Q: The target is an SGNH/GDSL hydrolase family protein from Mucilaginibacter antarcticus.

Target sequence: MDPAPSVPIGVKETSTIVILGSSTAQGFGASSPDSSWAKKLEVFMNKKSKSNFVNLAYGGFTTYHVLPSGCTAPEKIQPDTARNITKALSYKPTLVIISLPNNDVANNYTNKEIVENFGKLTHILDSSKIQYIVFSTQPRDFTTLEQRRQITTLNDTLKAVYGYHFNDFLAALSDTDYFIKPEVAYGDAVHINNAGHTIIFNAISKHALLTNSCKCSVSN

Starting nanobody, numbered sequentially: QVQLVESGGGLVQAGGSLRLSCAASGATVSSLSITWFRQAPGKEREFVAAVFAVNGSTTYLPSVKGRFTISRDNAKNTVYLQMSSLKPEDTAVYYCGGQEKPSSIREAYYKYWGQGTQVTVSS

This is the structural model for those sequences.
Amino acid sequence: MDPAPSVPIGVKETSTIVILGSSTAQGFGASSPDSSWAKKLEVFMNKKSKSNFVNLAYGGFTTYHVLPSGCTAPEKIQPDTARNITKALSYKPTLVIISLPNNDVANNYTNKEIVENFGKLTHILDSSKIQYIVFSTQPRDFTTLEQRRQITTLNDTLKAVYGYHFNDFLAALSDTDYFIKPEVAYGDAVHINNAGHTIIFNAISKHALLTNSCKCSVSN
Amino acid sequence: QVQLVESGGGLVQAGGSLRLSCAASGATVSSLSITWFRQAPGKEREFVAAVFAVNGSTTYLPSVKGRFTISRDNAKNTVYLQMSSLKPEDTAVYYCGGQEKPSSIREAYYKYWGQGTQVTVSS
């Protein structure tokens, strides 16, 4: 695994952070915008340095919705040109956060096709020299054990593939038999509440790609 | 005390329709997540459909999705399960469970329960 790239903290450069994601990244389950992990992160980063956040997340999104404009996708699901990776790149981001694929599992997509879609996204980001973080999956109270278990097997695969790009919080949100942990459940069998959003925020706010330069010296 | 009373069960031919009711008293139905479970002889109780208090959203067991519709009538303080295209496999005792803030779809997390209503689908 490559070492984490350095991002100098405190330089006068404006960071642009773009979020690709679905309902939780959009803020569902939080009692107010200020309680969502994405808004908490925006506030946190702006206390340290000037950070421009562009949140392209939209409820119901799968990895197909965020594929490049014009990419081959199932006929019923086309990339959303207002909220996909092509749009994300137009903001010239210094970092892209990818918060998926809960809805992919809900749509019965295979782990193979989901991981292939992540590969298309991250290949573009690598080619463009744009840093990224891949979020872990989150639990959902699917009625079948197969789908609930798929959340964990997918998380393990993405963690193995993405290494230091990966931000893992699945275990902190999960209960026995892969259900949502009671204390973080919003109460609709899908979303997490304020406590769950705080867990995600705590994980991402401590991620090396956001908070620390490499161990090398930084410019003054 | 919150009470739930099921009604509307009966015998119906395959392909037919039936509407189950879960009437709530002691709380407004909109303050409860109401979930239908069913239990066939010799089997464990299984989740069928829910309507959640927090946002009015619904979820369904895959084998009934498209055939069953759960709805809430606040004026009658009642949740309905409209069942159509019924199959012999749908034969069971149907129970409604209720909880103000369920932390899961698992039956153990539902506090209030009705007595059950029998649905029998003949082939």
């Amino acid at each position: 695994m490559d070492p984490a790239p350095s991002v100098p903290i405190g330089v006068k450069e404006t960071s642009t952070i773009v979020i690709l994601g679905s309902s939780t990244a959009q803020g569902f389950g939080a009692s107010s915008p200020d309680s969502s992990w994405a808004k908490k992160l925006e506030v946190f980063m702006n206390k340290k340095s000037k950070s421009n956040f562009v949140n392209l997340a939209y409820g119901g999104f799968t990895t197909y919705h965020v594929l490049p404009s014009g990419c081959t996708a199932p006929e019923k699901i086309q990339p959303d040109t207002a909220r996909n990776i092509t749009k994300a790149l137009s903001y010239k981001p210094t970092l892209v956060i990818i918060s998926l694929p809960n809805n992919d599992v809900a749509n019965n997509y295979t782990n193979k096709e989901i991981v292939e879609n992540f590969g298309k996204l991250t290949h573009i980001l690598d080619s463009s020299k744009i840093q990224y973080i891949v979020f872990s999956t989150q639990p959902r109270d699917f009625t079948t054990l197969e789908q609930r278990r798929q959340i964990t097997t997918l998380n393990d695969t993405l963690k193995a593939v993405y290494g230091y790009h990966f931000n893992d919080f699945l275990a902190a949100l999960s209960d026995t038999d892969y259900f949502i942990k009671p204390e973080v459940a919003y109460g609709d069998a899908v979303h997490i509440n304020n406590a769950g959003h705080t867990i995600i925020f705590n994980a991402i706010s401590k991620h090396a790609l956001l908070t620390n330069s490499c161990k090398c010296s930084v410019s003054n | 005390q919150v009470q739930l009373v099921e009604s509307g069960g009966g015998l119906v031919q395959a392909g037919g329709s039936l509407r189950l009711s879960c009437a709530a008293s002691g709380a407004t139905v909109s303050s409860l997540s109401i979930t239908w479970f069913r239990q066939a002889p010799g089997k464990e109780r299984e989740f069928v459909a829910a309507v959640f208090a927090v946002n009015g959203s619904t979820t369904y067991l895959p084998s009934v999705k498209g055939r069953f519709t759960i709805s809430r009538d606040n004026a009658k303080n009642t949740v309905y399960l409209q069942m159509s295209s019924l199959k012999p496999e749908d034969t069971a005792v149907y129970y409604c469970g209720g909880q103000e803030k369920p932390s899961s779809i698992r039956e153990a997390y539902y506090k209030y329960w009705g007595q059950g209503t029998q649905v029998t689908v003949s082939s």

A: All structures and binding outcomes here are computed predictions, not experimental measurements.

Q: The first trial makes V54Y and N55I in CDR2, and S104L and Y109V in CDR3. What do the original residues touch?

A: Val54 rests on the target's Tyr186–Asp188 loop, Asn55 hydrogen-bonds to Asp188, Ser104 grazes Asp141 and Phe179, and Tyr109 lies against Pro182. The variant is predicted to bind far more weakly. It has no reliable pose, so lost hydrogen bonding or crowding at the loop are only guesses.

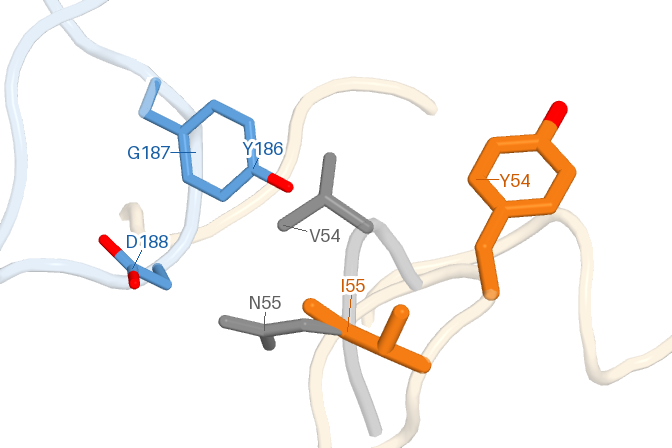
V54Y and N55I overlaid on the parent's pose near Tyr186, Gly187 and Asp188, with old side chains gray, new ones orange and target residues blue. These views use one predicted model apiece and draw its polar contacts as dashes; only those that persist from model to model count as bonds in the text.

Q: What about V54A, S103K, I105F and R106K?

A: Val54 sits on that loop. In CDR3, Ser103 meets the target's Pro182, Ile105 covers Asp141 and Thr143, and Arg106 salt-bridges Asp175 while leaning on Phe179. Predicted binding is much weaker. Phe105 additionally reaches Ala189, but Ala54 loses Asp188, and Lys106 trades the salt bridge for a hydrogen bond to Thr176. Positive charge alone may not replace arginine's broad guanidinium group.

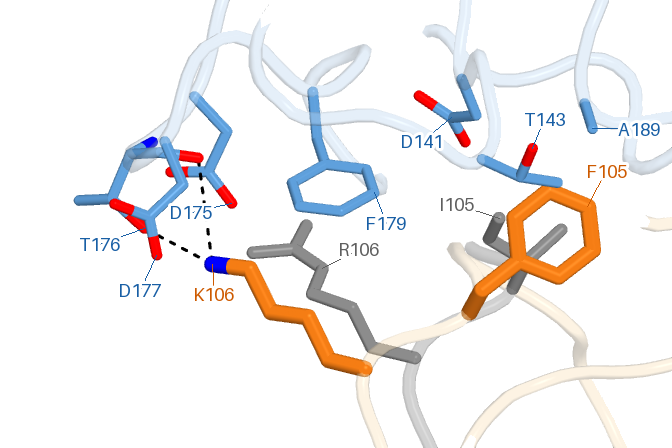
I105F and R106K with target Asp141, Thr143, Asp175, Thr176, Phe179 and Ala189.

Q: And S103E with R106H?

A: These replace the serine against the target's Pro182 and the arginine paired with Asp175. The pair is predicted to bind far more weakly, and no dependable pose emerges. Shortening Arg106 and adding negative charge could both be unwelcome on this acidic surface.

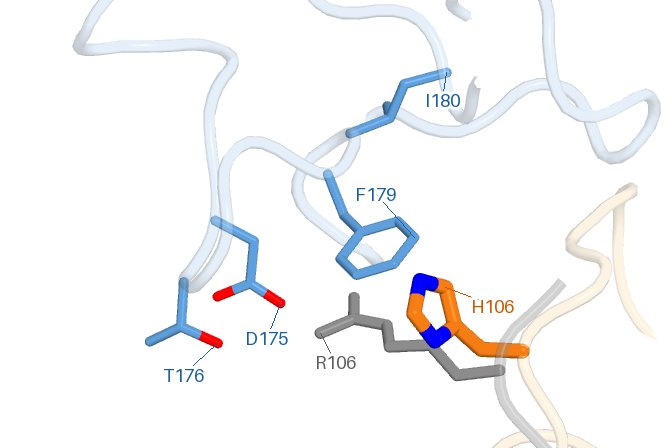
R106H overlaid on the parent's pose near target Asp175, Thr176, Phe179 and Ile180.

Q: How do F52W and Y109F fare?

A: Phe52, in CDR2, lies across the target's Gly187–Ala189, and Tyr109 on Pro182. This variant is predicted to bind more tightly and becomes the parent. Trp52 hydrogen-bonds to the Asp188 backbone, Phe109 keeps Pro182, and Arg106 gains a bond to the Ile180 backbone. Tryptophan's ring NH, which phenylalanine lacks, is a plausible cause.

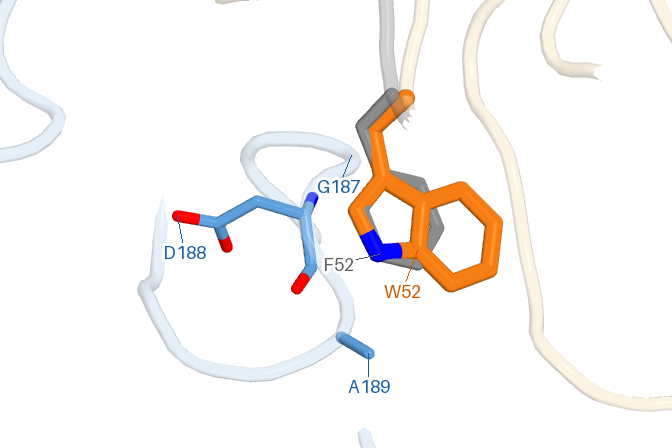
F52W beside target Gly187, Asp188 and Ala189.

Q: What happens with S104R and I105L?

A: Ser104 only brushes the target's Asp141, while Ile105 sits against Asp141, Thr143 and Phe179. Much weaker binding is predicted. Yet Leu105 keeps those partners, and Arg104 salt-bridges Asp175 and bonds to the Ile180 backbone. Arg106 loses its own Ile180 bond, so the arginines may compete, but the contacts hardly explain so large a drop.

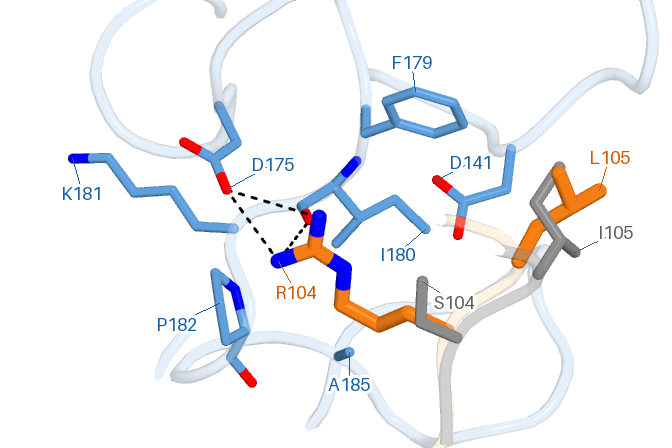
S104R and I105L with target Asp141, Asp175, Phe179, Ile180 and Pro182.

Q: Suppose the parent takes S104G and F109Y?

A: Ser104 skims the target's Asp141, and Phe109 rests on Pro182. Predicted binding is essentially unchanged, so the parent stays. Both new residues keep those contacts. Either ring seems acceptable at 109, which hints that Trp52 drove the earlier gain.

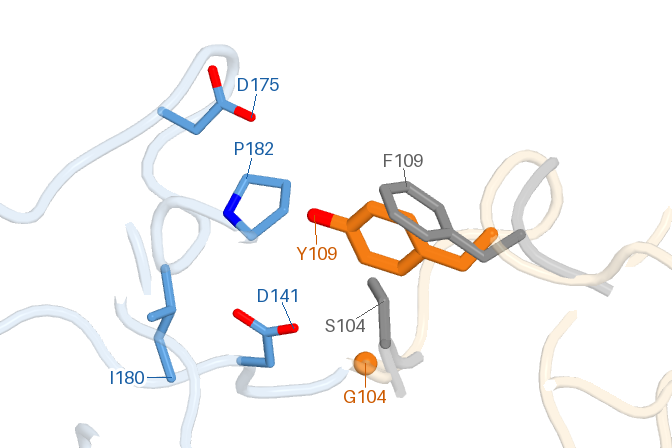
S104G and F109Y near target Asp141, Asp175, Ile180 and Pro182.

Q: And S104G paired with A108K?

A: Ser104 has that faint touch on the target's Asp141, and Ala108, also in CDR3, has no consistent partner. The design is predicted to bind more tightly, and both mutations carry forward. Gly104 still grazes Asp141, Lys108 finds no stable contact, and the binder's Pro102 replaces Ser103 against Gly187. The contacts give no clear reason, though lysine's charge might suit the acidic target from a distance.

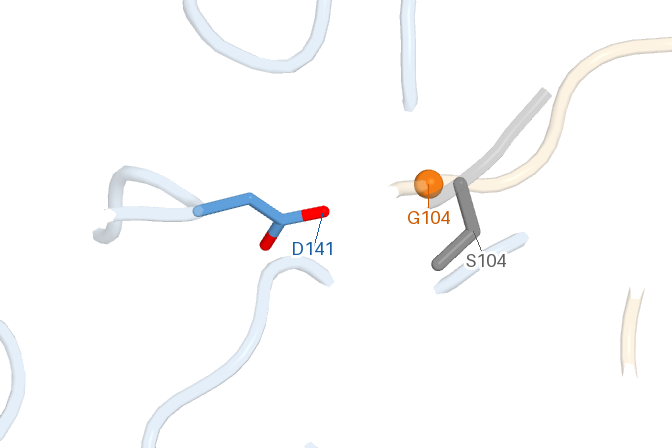
S104G beside target Asp141.

Q: What do T59S, S103G, I105V and R106L do?

A: Thr59 in CDR2 and Ser103 touch the target only lightly. Ile105 covers Asp141, Thr143 and Phe179, and Arg106 holds Asp175, Phe179 and the Ile180 backbone. The result is predicted to bind far more weakly. Val105 keeps its partners, but Leu106 retains only Phe179, and the Asn55–Asp188 and Phe109–Pro182 contacts disappear. Losing arginine's polar anchoring probably contributes.

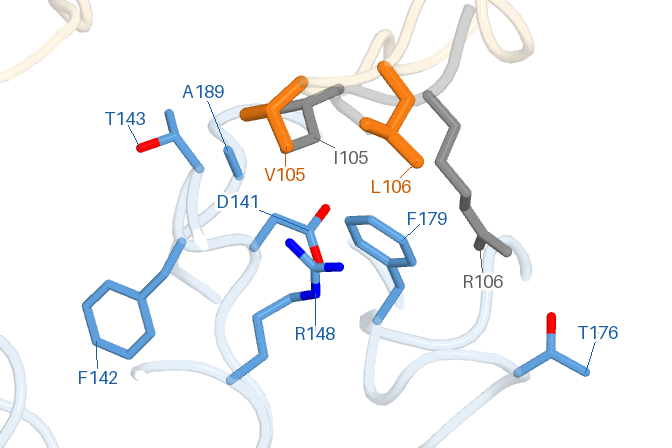
I105V and R106L among target Asp141, Thr143, Thr176 and Phe179.

Q: What about W52M with S103G?

A: Trp52 lies on the target's Asp188 and Ala189 and bonds to the Asp188 backbone, while Ser103 brushes Asp141, Pro182 and Ala185. Predicted binding becomes much weaker. Met52 reaches Gly187 and Asp188 but loses Ala189 and the hydrogen bond. A flat ring may fit this loop better, though Gly103 could also loosen CDR3.

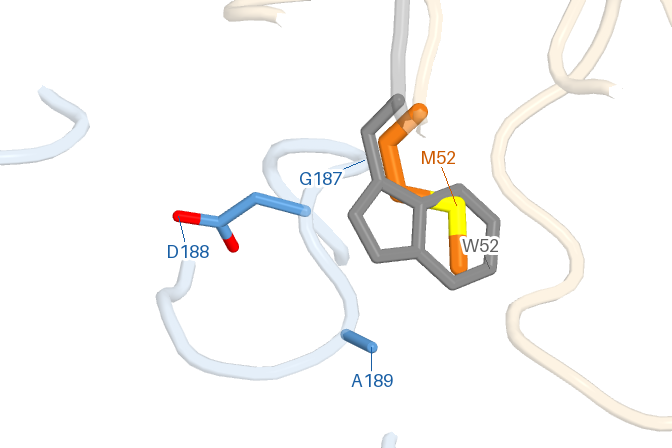
W52M beside target Gly187, Asp188 and Ala189.

Q: How does the combination S57T, G104E, R106L and F109V do?

A: Ser57 in CDR2 grazes the target's Asp188, Gly104 grazes Asp141, Arg106 pairs with Asp175, and Phe109 covers Pro182. It is predicted to bind far more weakly. Without a trustworthy pose, one can only suspect that removing arginine and adding glutamate near aspartates is costly.

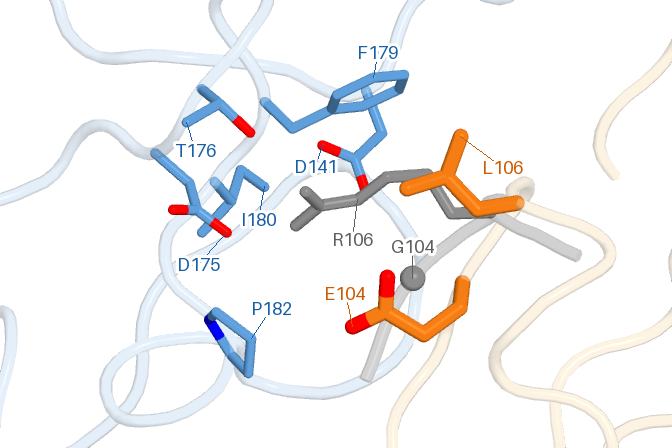
G104E and R106L overlaid on the parent's pose near target Asp141, Asp175 and Phe179.

Q: And T28P, W52F, G104S and F109Y?

A: Thr28 in CDR1 has no regular partner, Trp52 bonds to the target's Asp188 backbone, Gly104 skims Asp141, and Phe109 meets Pro182. The prediction is weaker binding. Phe52 spans Gly187–Ala189 without the hydrogen bond, while the other positions change little in their contacts. That fits a preference for tryptophan without isolating it.

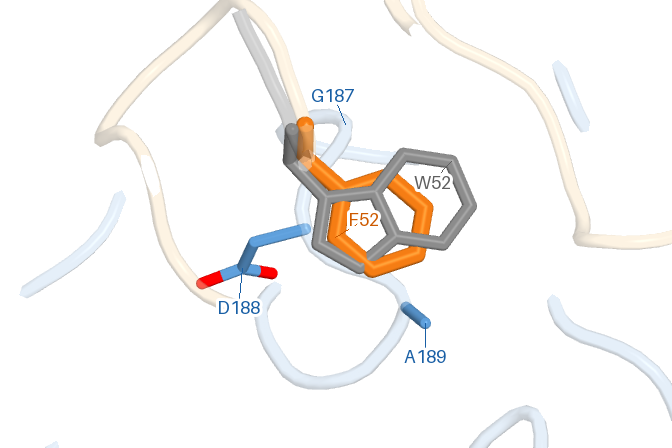
W52F against target Gly187, Asp188 and Ala189.

Q: What follows from W52Y, V54S, I105H and R106N?

A: Trp52 and Val54 cover the target's Tyr186–Ala189 loop, Ile105 lies on Asp141, Thr143 and Phe179, and Arg106 pairs with Asp175. Binding is predicted to be far weaker. No convincing pose results, perhaps because both CDR2 and CDR3 lose their hold at once.

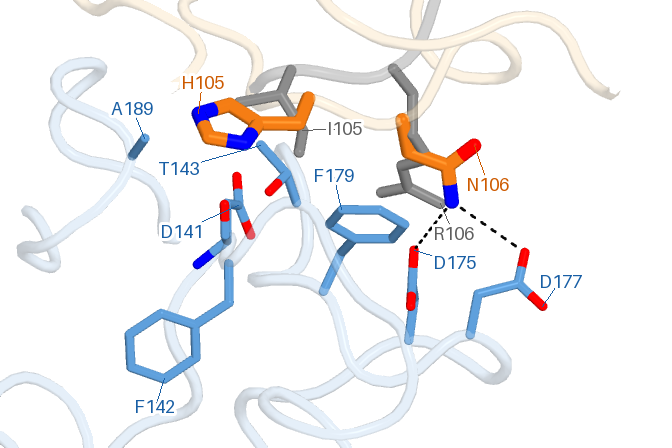
I105H and R106N with target Asp141, Thr143, Asp175 and Phe179.

Q: What about N55R, S57R, P102G and R106K?

A: Asn55 bonds to the target's Asp188, Ser57 brushes it, Pro102 rests on Gly187, and Arg106 salt-bridges Asp175. This variant is predicted to bind much more weakly. Its pose is too uncertain to read, but extra positive charge evidently does not guarantee a gain.

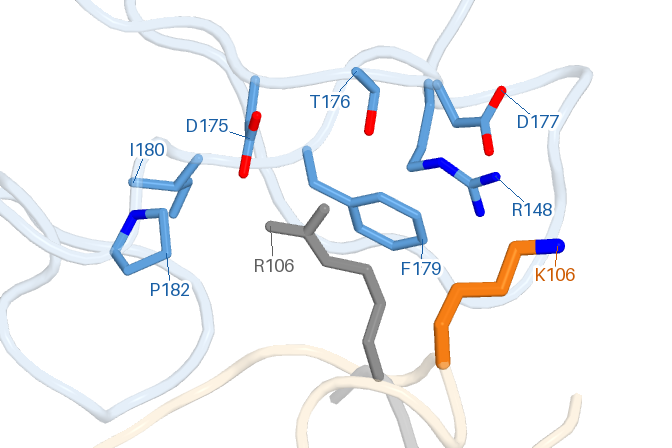
R106K near target Asp175, Thr176, Asp177 and Phe179.

Q: And Q99K, K101T, G104N and F109Y, all in CDR3?

A: Gln99 and Lys101 have no consistent partners, Gly104 grazes the target's Asp141, and Phe109 lies on Pro182. Tighter binding is predicted, and all these mutations are kept. Asn104 hydrogen-bonds to Asp175 and the Ile180 backbone and rests against Phe179. Tyr109 also bonds to Asp175, and Arg106 exchanges its Ile180 bond for bonds to Thr176. This network may explain the gain, although Lys99 and Thr101, still without stable contacts, could help indirectly.

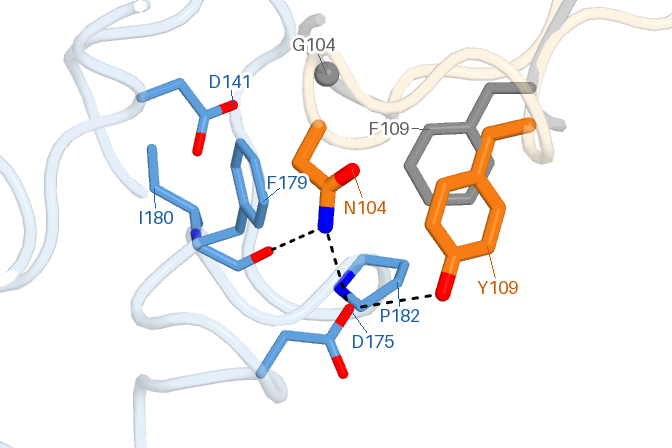
G104N and F109Y with target Asp141, Asp175, Phe179, Ile180 and Pro182.

Q: Which design is best overall?

A: That last one, which is predicted to bind far more tightly than the start, with a confidently modelled interface. It carries F52W, Q99K, K101T, S104N and A108K.

Final sequence: QVQLVESGGGLVQAGGSLRLSCAASGATVSSLSITWFRQAPGKEREFVAAVWAVNGSTTYLPSVKGRFTISRDNAKNTVYLQMSSLKPEDTAVYYCGGKETPSNIREKYYKYWGQGTQVTVSS

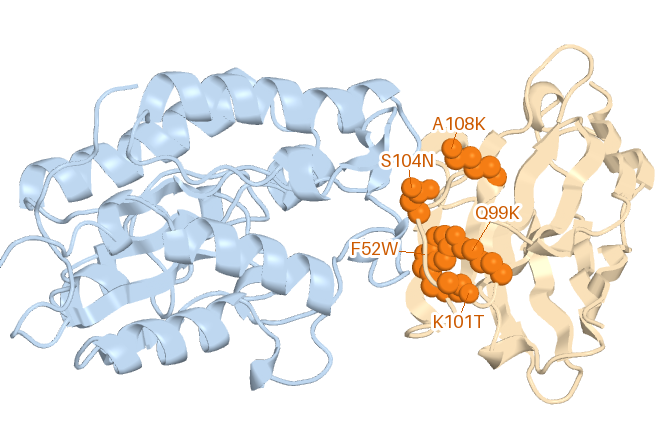
The whole final complex, with the target pale blue, the binder pale orange and side chains that differ from the start as orange spheres.

Q: What does this target want from a binder?

A: The predictions favor tryptophan at binder position 52 and a compact valine at 54 against the target's Tyr186–Ala189 loop. Framework Phe47 and Ile105 cover Thr143, with the isoleucine also meeting Asp141 and Phe179. Around the target's Asp175, they favor a small neutral hydrogen-bonder such as asparagine at 104, an aromatic ring at 109 over Pro182, and arginine at 106, which salt-bridges Asp175 and Asp177 in the best design.

They disfavor replacing Arg106, putting long charged residues or leucine at 104, and losing the rings at 52 or 109. Those mutations always came with others, so their individual costs remain uncertain.